# Packing a minibinder against ATP synthase subunit F

A methionine on the first strand of the target, ATP synthase subunit F from Bacillota, was the landmark of this site. Its long, flexible side chain belonged to a largely hydrophobic surface that faced an 86-residue minibinder. All structures and binding changes here were computed, and none was measured.

Target sequence: MRMFAVADEPDVLTGLRLSGIEGKLAADRKEAEVCVNEVEQNPQIAVLLITENCAAMIPETVKRLRLSSLNPLLVVIPGIAGSSRAKDSITGLIREAIGIKI

Starting binder: GRYYVTIVVRRRRDDDDDDDERFDVYLILRSARGPIILFEATLPDSRAEILLQALGEARDPRVAEAVIRLLREARGGEATVSYEVN

Predicted complex (target, then binder):
Amino acid sequence: MRMFAVADEPDVLTGLRLSGIEGKLAADRKEAEVCVNEVEQNPQIAVLLITENCAAMIPETVKRLRLSSLNPLLVVIPGIAGSSRAKDSITGLIREAIGIKI
Amino acid sequence: GRYYVTIVVRRRRDDDDDDDERFDVYLILRSARGPIILFEATLPDSRAEILLQALGEARDPRVAEAVIRLLREARGGEATVSYEVN
Repeated sequence: MRMFAVADEPDVLTGLRLSGIEGKLAADRKEAEVCVNEVEQNPQIAVLLITENCAAMIPETVKRLRLSSLNPLLVVIPGIAGSSRAKDSITGLIREAIGIKI
Repeated sequence: GRYYVTIVVRRRRDDDDDDDERFDVYLILRSARGPIILFEATLPDSRAEILLQALGEARDPRVAEAVIRLLREARGGEATVSYEVN
């Protein structure tokens, strides 16, 4: 079982790759559709991560994937700008769970 | 510098007492500059299991075992694993 990411921001892909998750950059609707089609054709990919912006480029494809229970599991992820509000709430979870004092 | 990956699985509290058991799954990249949420997903049990199996298989075997156990451990509320990368 593998994961694959489709993102519109290189820094999102860099962070995911540091975490062991491969992916591809998609700058527009055409590239996003190509990437998603390639993921769908690969049975080893069980989870597709897609940024909110990429998902917004291909709304019909995203709707179809959300309705399918046996395609890759679709997970819509935030871009860099979208993650800033959750930072403060996650700091508390991290501190409690791993014992690192901030 | 050094990077750490943290995976948090938290059982979602529902105010209306739904029978649907859902889980929040966070993938967090940490460094000296602070944490960044790489993704956040809220999923029912069966889909959270698929996500965690995939997250675990992208890792070395010891990490994979710990990641797969997170869902079971999160039934008590919350479970976390952290490991260094690079």

That methionine was target M3, contacted at the start by binder F39, A54 and L55. The binder's strands also reached the target helices carrying L18 and S19 on one side and I90 and I94 on the other. Each round mutated the baseline, meaning the best design so far, and mutations always refer to the binder.

## The binder's sheet and target L18

With Y3K, R10Q, L27V and A41I in round 1, the binder was expected to bind much less tightly. Binder Y3 had packed on target L18, which lysine only grazed, and the shorter V27 lost leucine's light contacts with target L16, S19 and I21. Binder Q10 and I41 did gain packing on target L93 and V75, respectively. Losing hydrophobic cover around the L18 helix may have outweighed those gains, though no single mutation could be blamed.

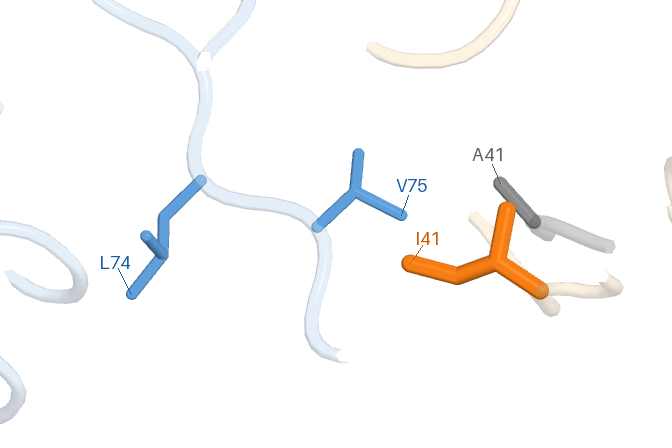
A41I beside target L74 and V75, with the old side chain gray, the new one orange and target residues blue. Dashes in these pictures mark polar contacts in a single prediction; a bond that most other predictions lack is treated as absent in the text.

When the binder took on R10F, L43M, L55M and V85K in round 2, its predicted engagement was severely impaired, and no reliable bound pose emerged. Binder L43 and L55 had packed on target L73 and M3, while R10 and V85 had only brushed target L93 and L18. More flexible packing residues or a charge beside L18 were both plausible causes.

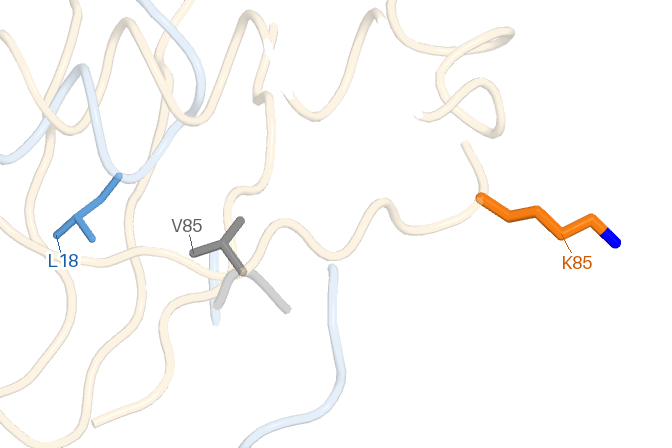
V85K laid onto the earlier design's pose, beside target L18.

In round 3, V85A seemed inconsequential for predicted binding. Alanine skimmed target L18 as valine had, and binder R47 and I50 picked up target L70. So light a contact apparently did not need valine's bulk. The starting design remained the baseline.

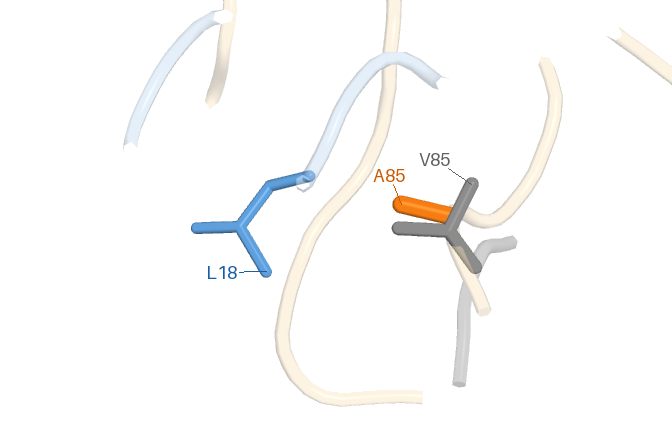
V85A beside target L18.

## The rim at target M1, S19 and E96

Modeling of E57Y in round 4 suggested that the binder retained its affinity. Binder E57 had packed on target M1 and hydrogen-bonded to its backbone, whereas tyrosine made only glancing contact. Either that bond was worth little, or new packing of binder I50 on target L70 compensated. The mutation was not kept.

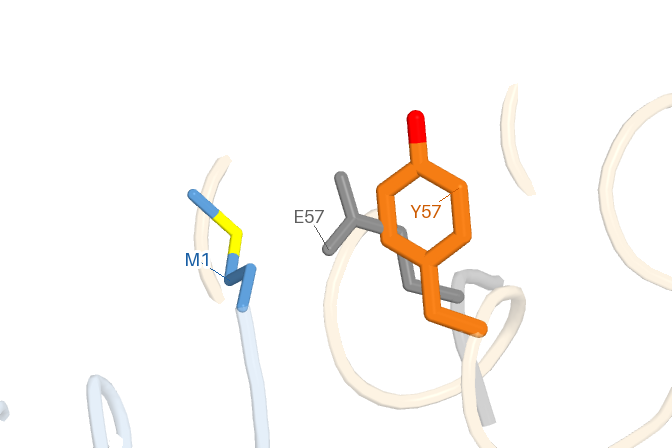
E57Y beside target M1.

The computed verdict on V5H in round 5 was reduced binding. Histidine kept valine's packing on target S19 and added a hydrogen bond to it. Binder I50 again reached target L70, but binder A54 lost target V47. A polar group must shed water to enter an interface, and the new bond may not have repaid that cost.

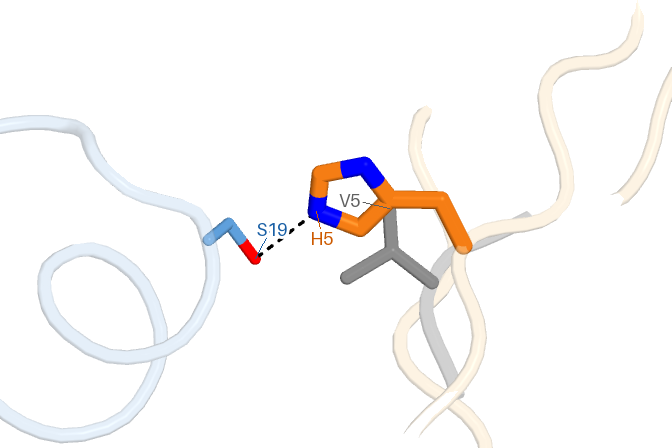
V5H beside target S19.

With E78D in round 6, the binder was expected to bind less tightly. The shorter acid was no longer close to the like charge of target E96 and just brushed target L93. Binder R10 and A58 gained target L93 and G20, but binder A54 lost target V47, and binder E57's packing on target M1 and R59's hydrogen bond to target S19 disappeared. Aspartate suits strands poorly, so it may have disturbed how the binder sat.

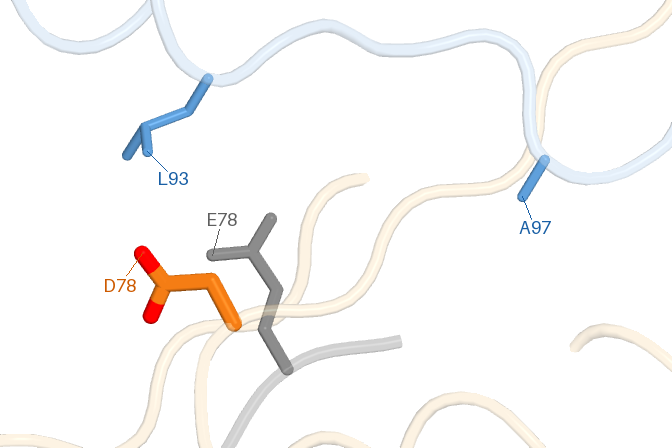
E78D beside target L93 and A97.

## Helix 1 and strand 3 around target M3

Once the binder took on A54P in round 7, its modeled engagement was badly impaired, with no trustworthy pose. Binder A54 had rested on target M3 and V47 from within helix 1. Proline lacks the backbone NH that a helix needs, so it probably distorted this packing surface.

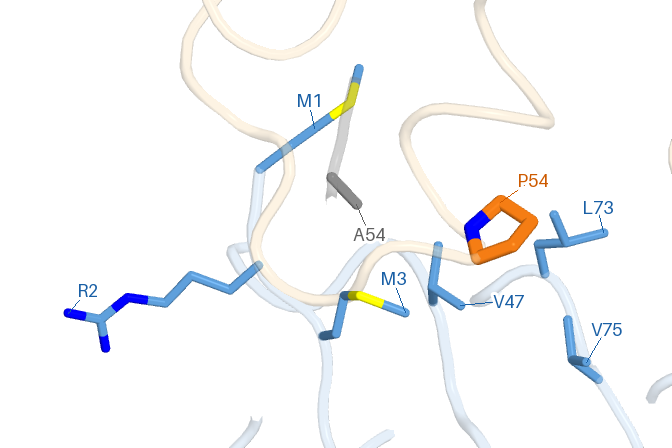
A54P laid onto the earlier design's pose, near target M1, M3 and V47.

In round 8, Y3Q, I37S, F39M and I50N together seemed strongly unfavorable to predicted binding, and the model could not place the binder with confidence. Binder Y3 had covered target L18, I37 had covered target I90, and F39 had reached target M3, L49 and I77, while I50 made only light contacts. Swapping mostly toward polar side chains likely left too little to match this greasy surface.

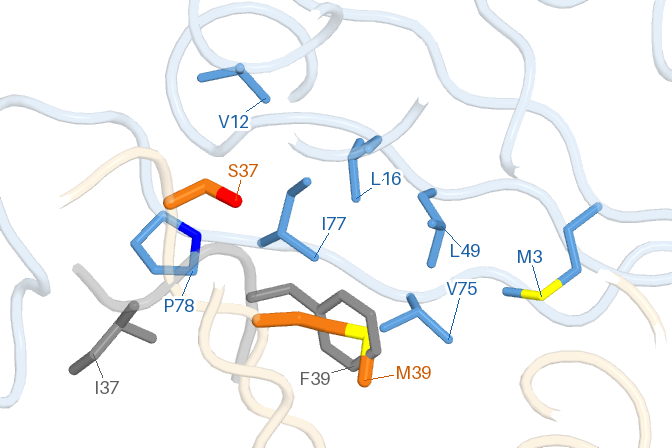
F39M and I37S, with target M3, L16, L49 and I77 among the residues drawn.

Modeling of L55R in round 9 suggested a large loss of affinity, again without a dependable pose. Binder L55 had packed on target M3. Arginine presumably brought a charge into a nonpolar contact with nothing to balance it, although damage to the binder's own fold was also possible.

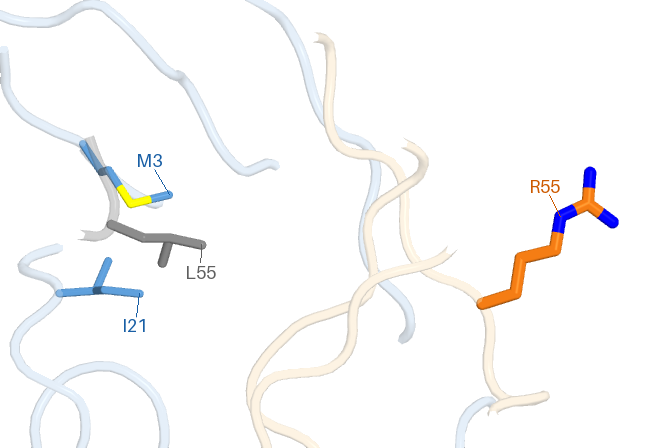
L55R laid onto the earlier design's pose, beside target M3 and I21.

The computed verdict on I37V, L43Y, R47F and R59H in round 10 was sharply reduced binding, with the pose left uncertain. Binder I37 had packed on target I90, L43 and R47 had shared target L73, and R59 had bonded to the backbone of target S19. The aromatic rings may have crowded L73, but the mutations could not be separated.

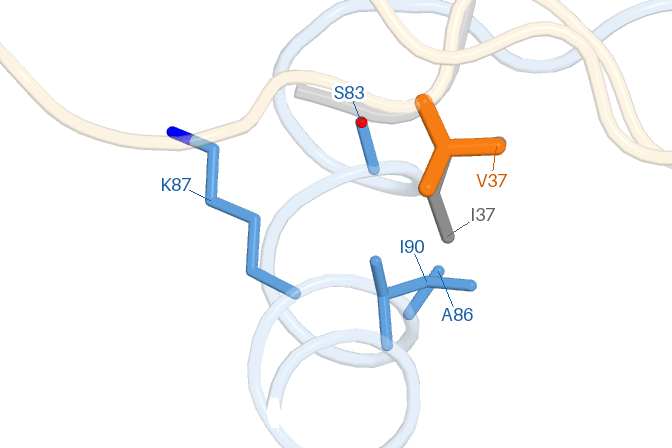
I37V near target S83, A86, K87 and I90.

With A54L in round 11, the binder was expected to bind far less tightly. Leucine extended alanine's contacts with target M3 and V47 to target M1 and R2, and binder A58 gained target G20. However, binder Q53 and E57 stopped packing on target M1, and binder R59 lost its bond to target S19. The larger side chain probably propped the helix away from its other partners. The baseline was still the starting design.

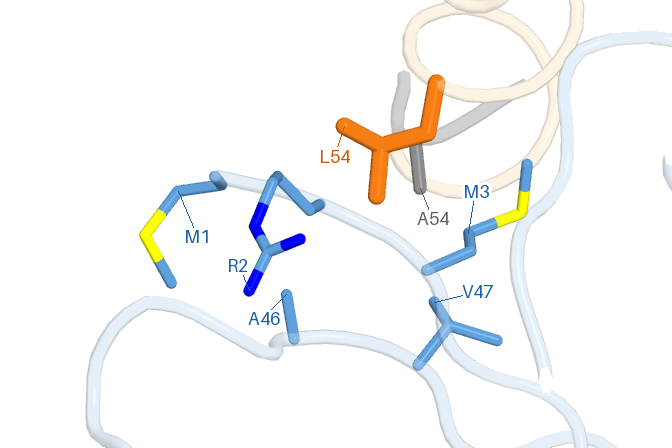
A54L among target M1, R2, M3, A46 and V47.

## The loop after helix 1 and the flanking contacts

When the binder took on R59S in round 12, its predicted engagement was enhanced, and this became the baseline. Serine gave up arginine's hydrogen bond to the backbone of target S19 and made no lasting contact itself, while binder L27 now packed on S19. Removing a long, charged side chain may have let the surfaces settle together better.

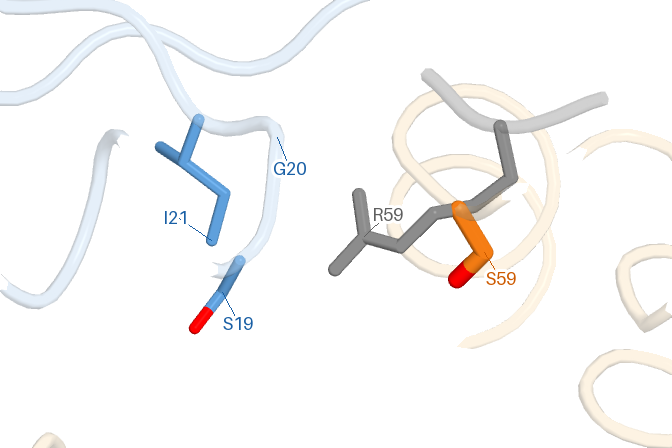
R59S near target S19, G20 and I21.

In round 13, E78I on the new baseline seemed to leave predicted binding unchanged and was not kept. Isoleucine removed the like-charge pairing with target E96 and only grazed target L93. Since neither this nor E78D helped, the repulsion was probably minor. Isoleucine's better fit to a strand could explain why it was tolerated.

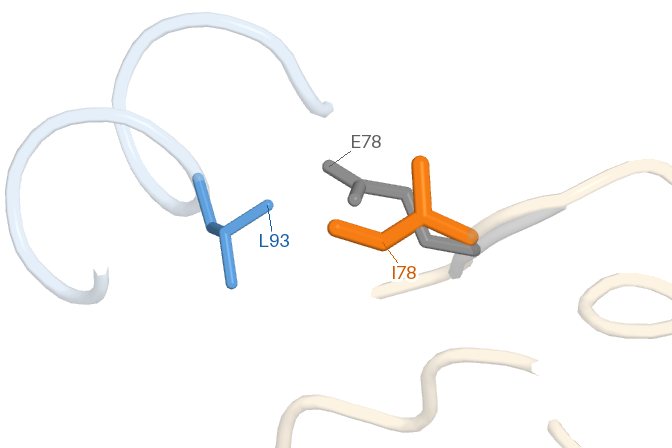
E78I beside target L93.

Modeling of V5I, R30Y, A54S and A58T in round 14 suggested that the binder lost affinity. Binder I5 still packed on target S19, Y30 packed on target I94 and I98 where arginine had only brushed I94, and S54 added target M1 to alanine's contact with M3. Binder T58 traded alanine's packing on target G20 for loose contacts. Larger, polar residues may have fit this helix face poorly, but their effect was not isolated.

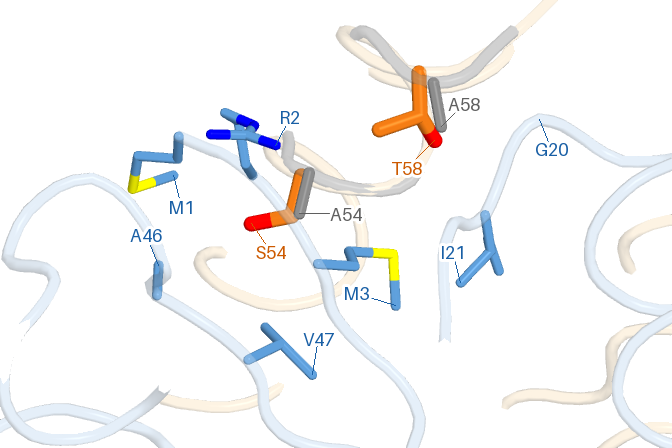
A54S and A58T near target M1, M3, G20, I21 and V47.

The computed verdict on S59Q in round 15 was unchanged binding, so serine stayed. Glutamine restored the hydrogen bond to the backbone of target S19 with no evident benefit. That suggested the bond was optional, and that the earlier gain came from removing arginine.

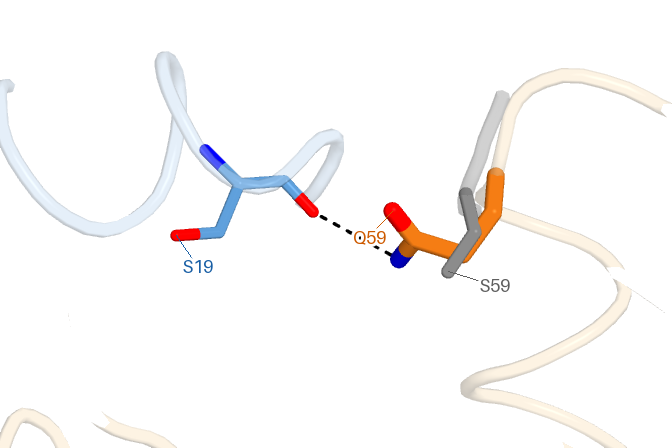
S59Q beside target S19.

With E40W, I50A, E57F and A58F in round 16, the binder was expected to bind much more weakly, and no convincing pose was found. Binder E40 had skimmed target V76, while I50, E57 and A58 had packed on target L73, M1 and G20, respectively. Tyrosine had been tolerated at 57, so a ring forced against G20 or lost packing at 50 looked more suspect, though neither was tested alone.

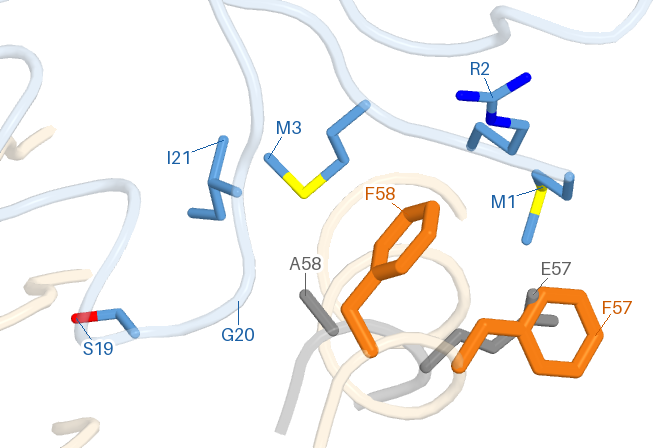
A58F and E57F near target M1, M3, S19, G20 and I21.

## Strands 2 and 3 and the target's C-terminal helix

When the binder took on P35I, F39I, R47Q and E57D in round 17, its predicted engagement was enhanced, and the whole set joined R59S in the baseline. Binder I35 still packed on target I94, I39 on target L49 and I77, and D57 kept both its packing and backbone bond at target M1. Binder Q47 held target L73 but lost L70. Elsewhere, binder I37 gained target S83 and binder L27 lost target S19. Such similar contacts did not explain the gain. Isoleucines may have steadied strand 3, but no mutation could take individual credit.

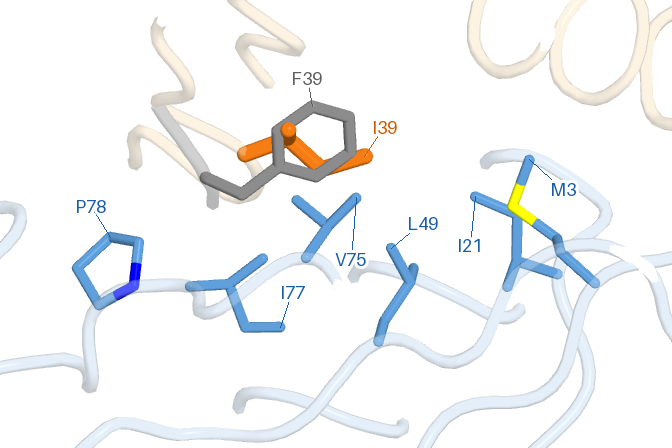
F39I, with target M3, L49, V75 and I77 among the residues drawn.

In round 18, R30Y seemed highly unfavorable to predicted binding, leaving no credible pose. Binder R30 had by then packed on target I98 and I100, plausibly through its flexible hydrocarbon stem. A rigid ring may have suited that arrangement poorly. Tyrosine had found contacts here in round 14, but on a different baseline, and that variant also scored below its parent.

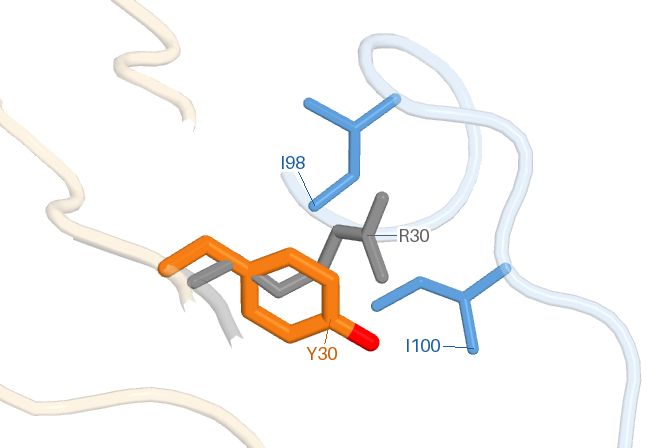
R30Y laid onto the earlier design's pose, beside target I98 and I100.

## What the target wants

The best design came from round 17 and carried P35I, F39I, R47Q, E57D and R59S. It was predicted to bind far better than the start, with a confidently modeled interface.

Final binder: GRYYVTIVVRRRRDDDDDDDERFDVYLILRSARGIIILIEATLPDSQAEILLQALGDASDPRVAEAVIRLLREARGGEATVSYEVN

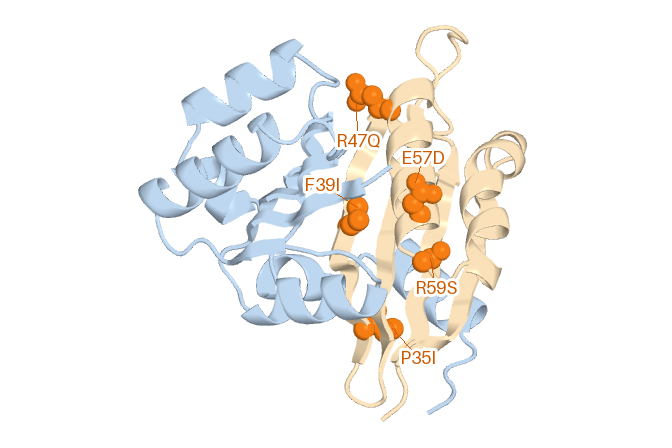
The whole final complex, with the target pale blue, the binder pale orange and the side chains that differ from the start as orange spheres.

The predictions favored a broad hydrophobic face. In the best design, binder I35, I37, L38 and I39 covered target I94, I90, L16 and the L49/I77 pair, respectively. Binder Y26 and I28 added to the cover on target I90 and I94, Y3 and V5 met target L18 and S19, and I50 lay on target M1, L70 and L73. Several of these were never varied alone, so their importance was inferred from contacts.

The clearest preferences were for a small, helix-friendly alanine at binder 54 and a nonpolar leucine at 55, both against target M3. Arginine was favored over tyrosine at binder 30, and neutral serine or glutamine over arginine at 59. Binder 57, 78 and 85 each tolerated a substitution.

The predictions argued against proline or bulk at binder 54, arginine at 55, histidine at 5 and aspartate at 78. Extra hydrogen bonds to target S19 brought no predicted gain, and added contacts were no help when they came at the expense of neighboring ones.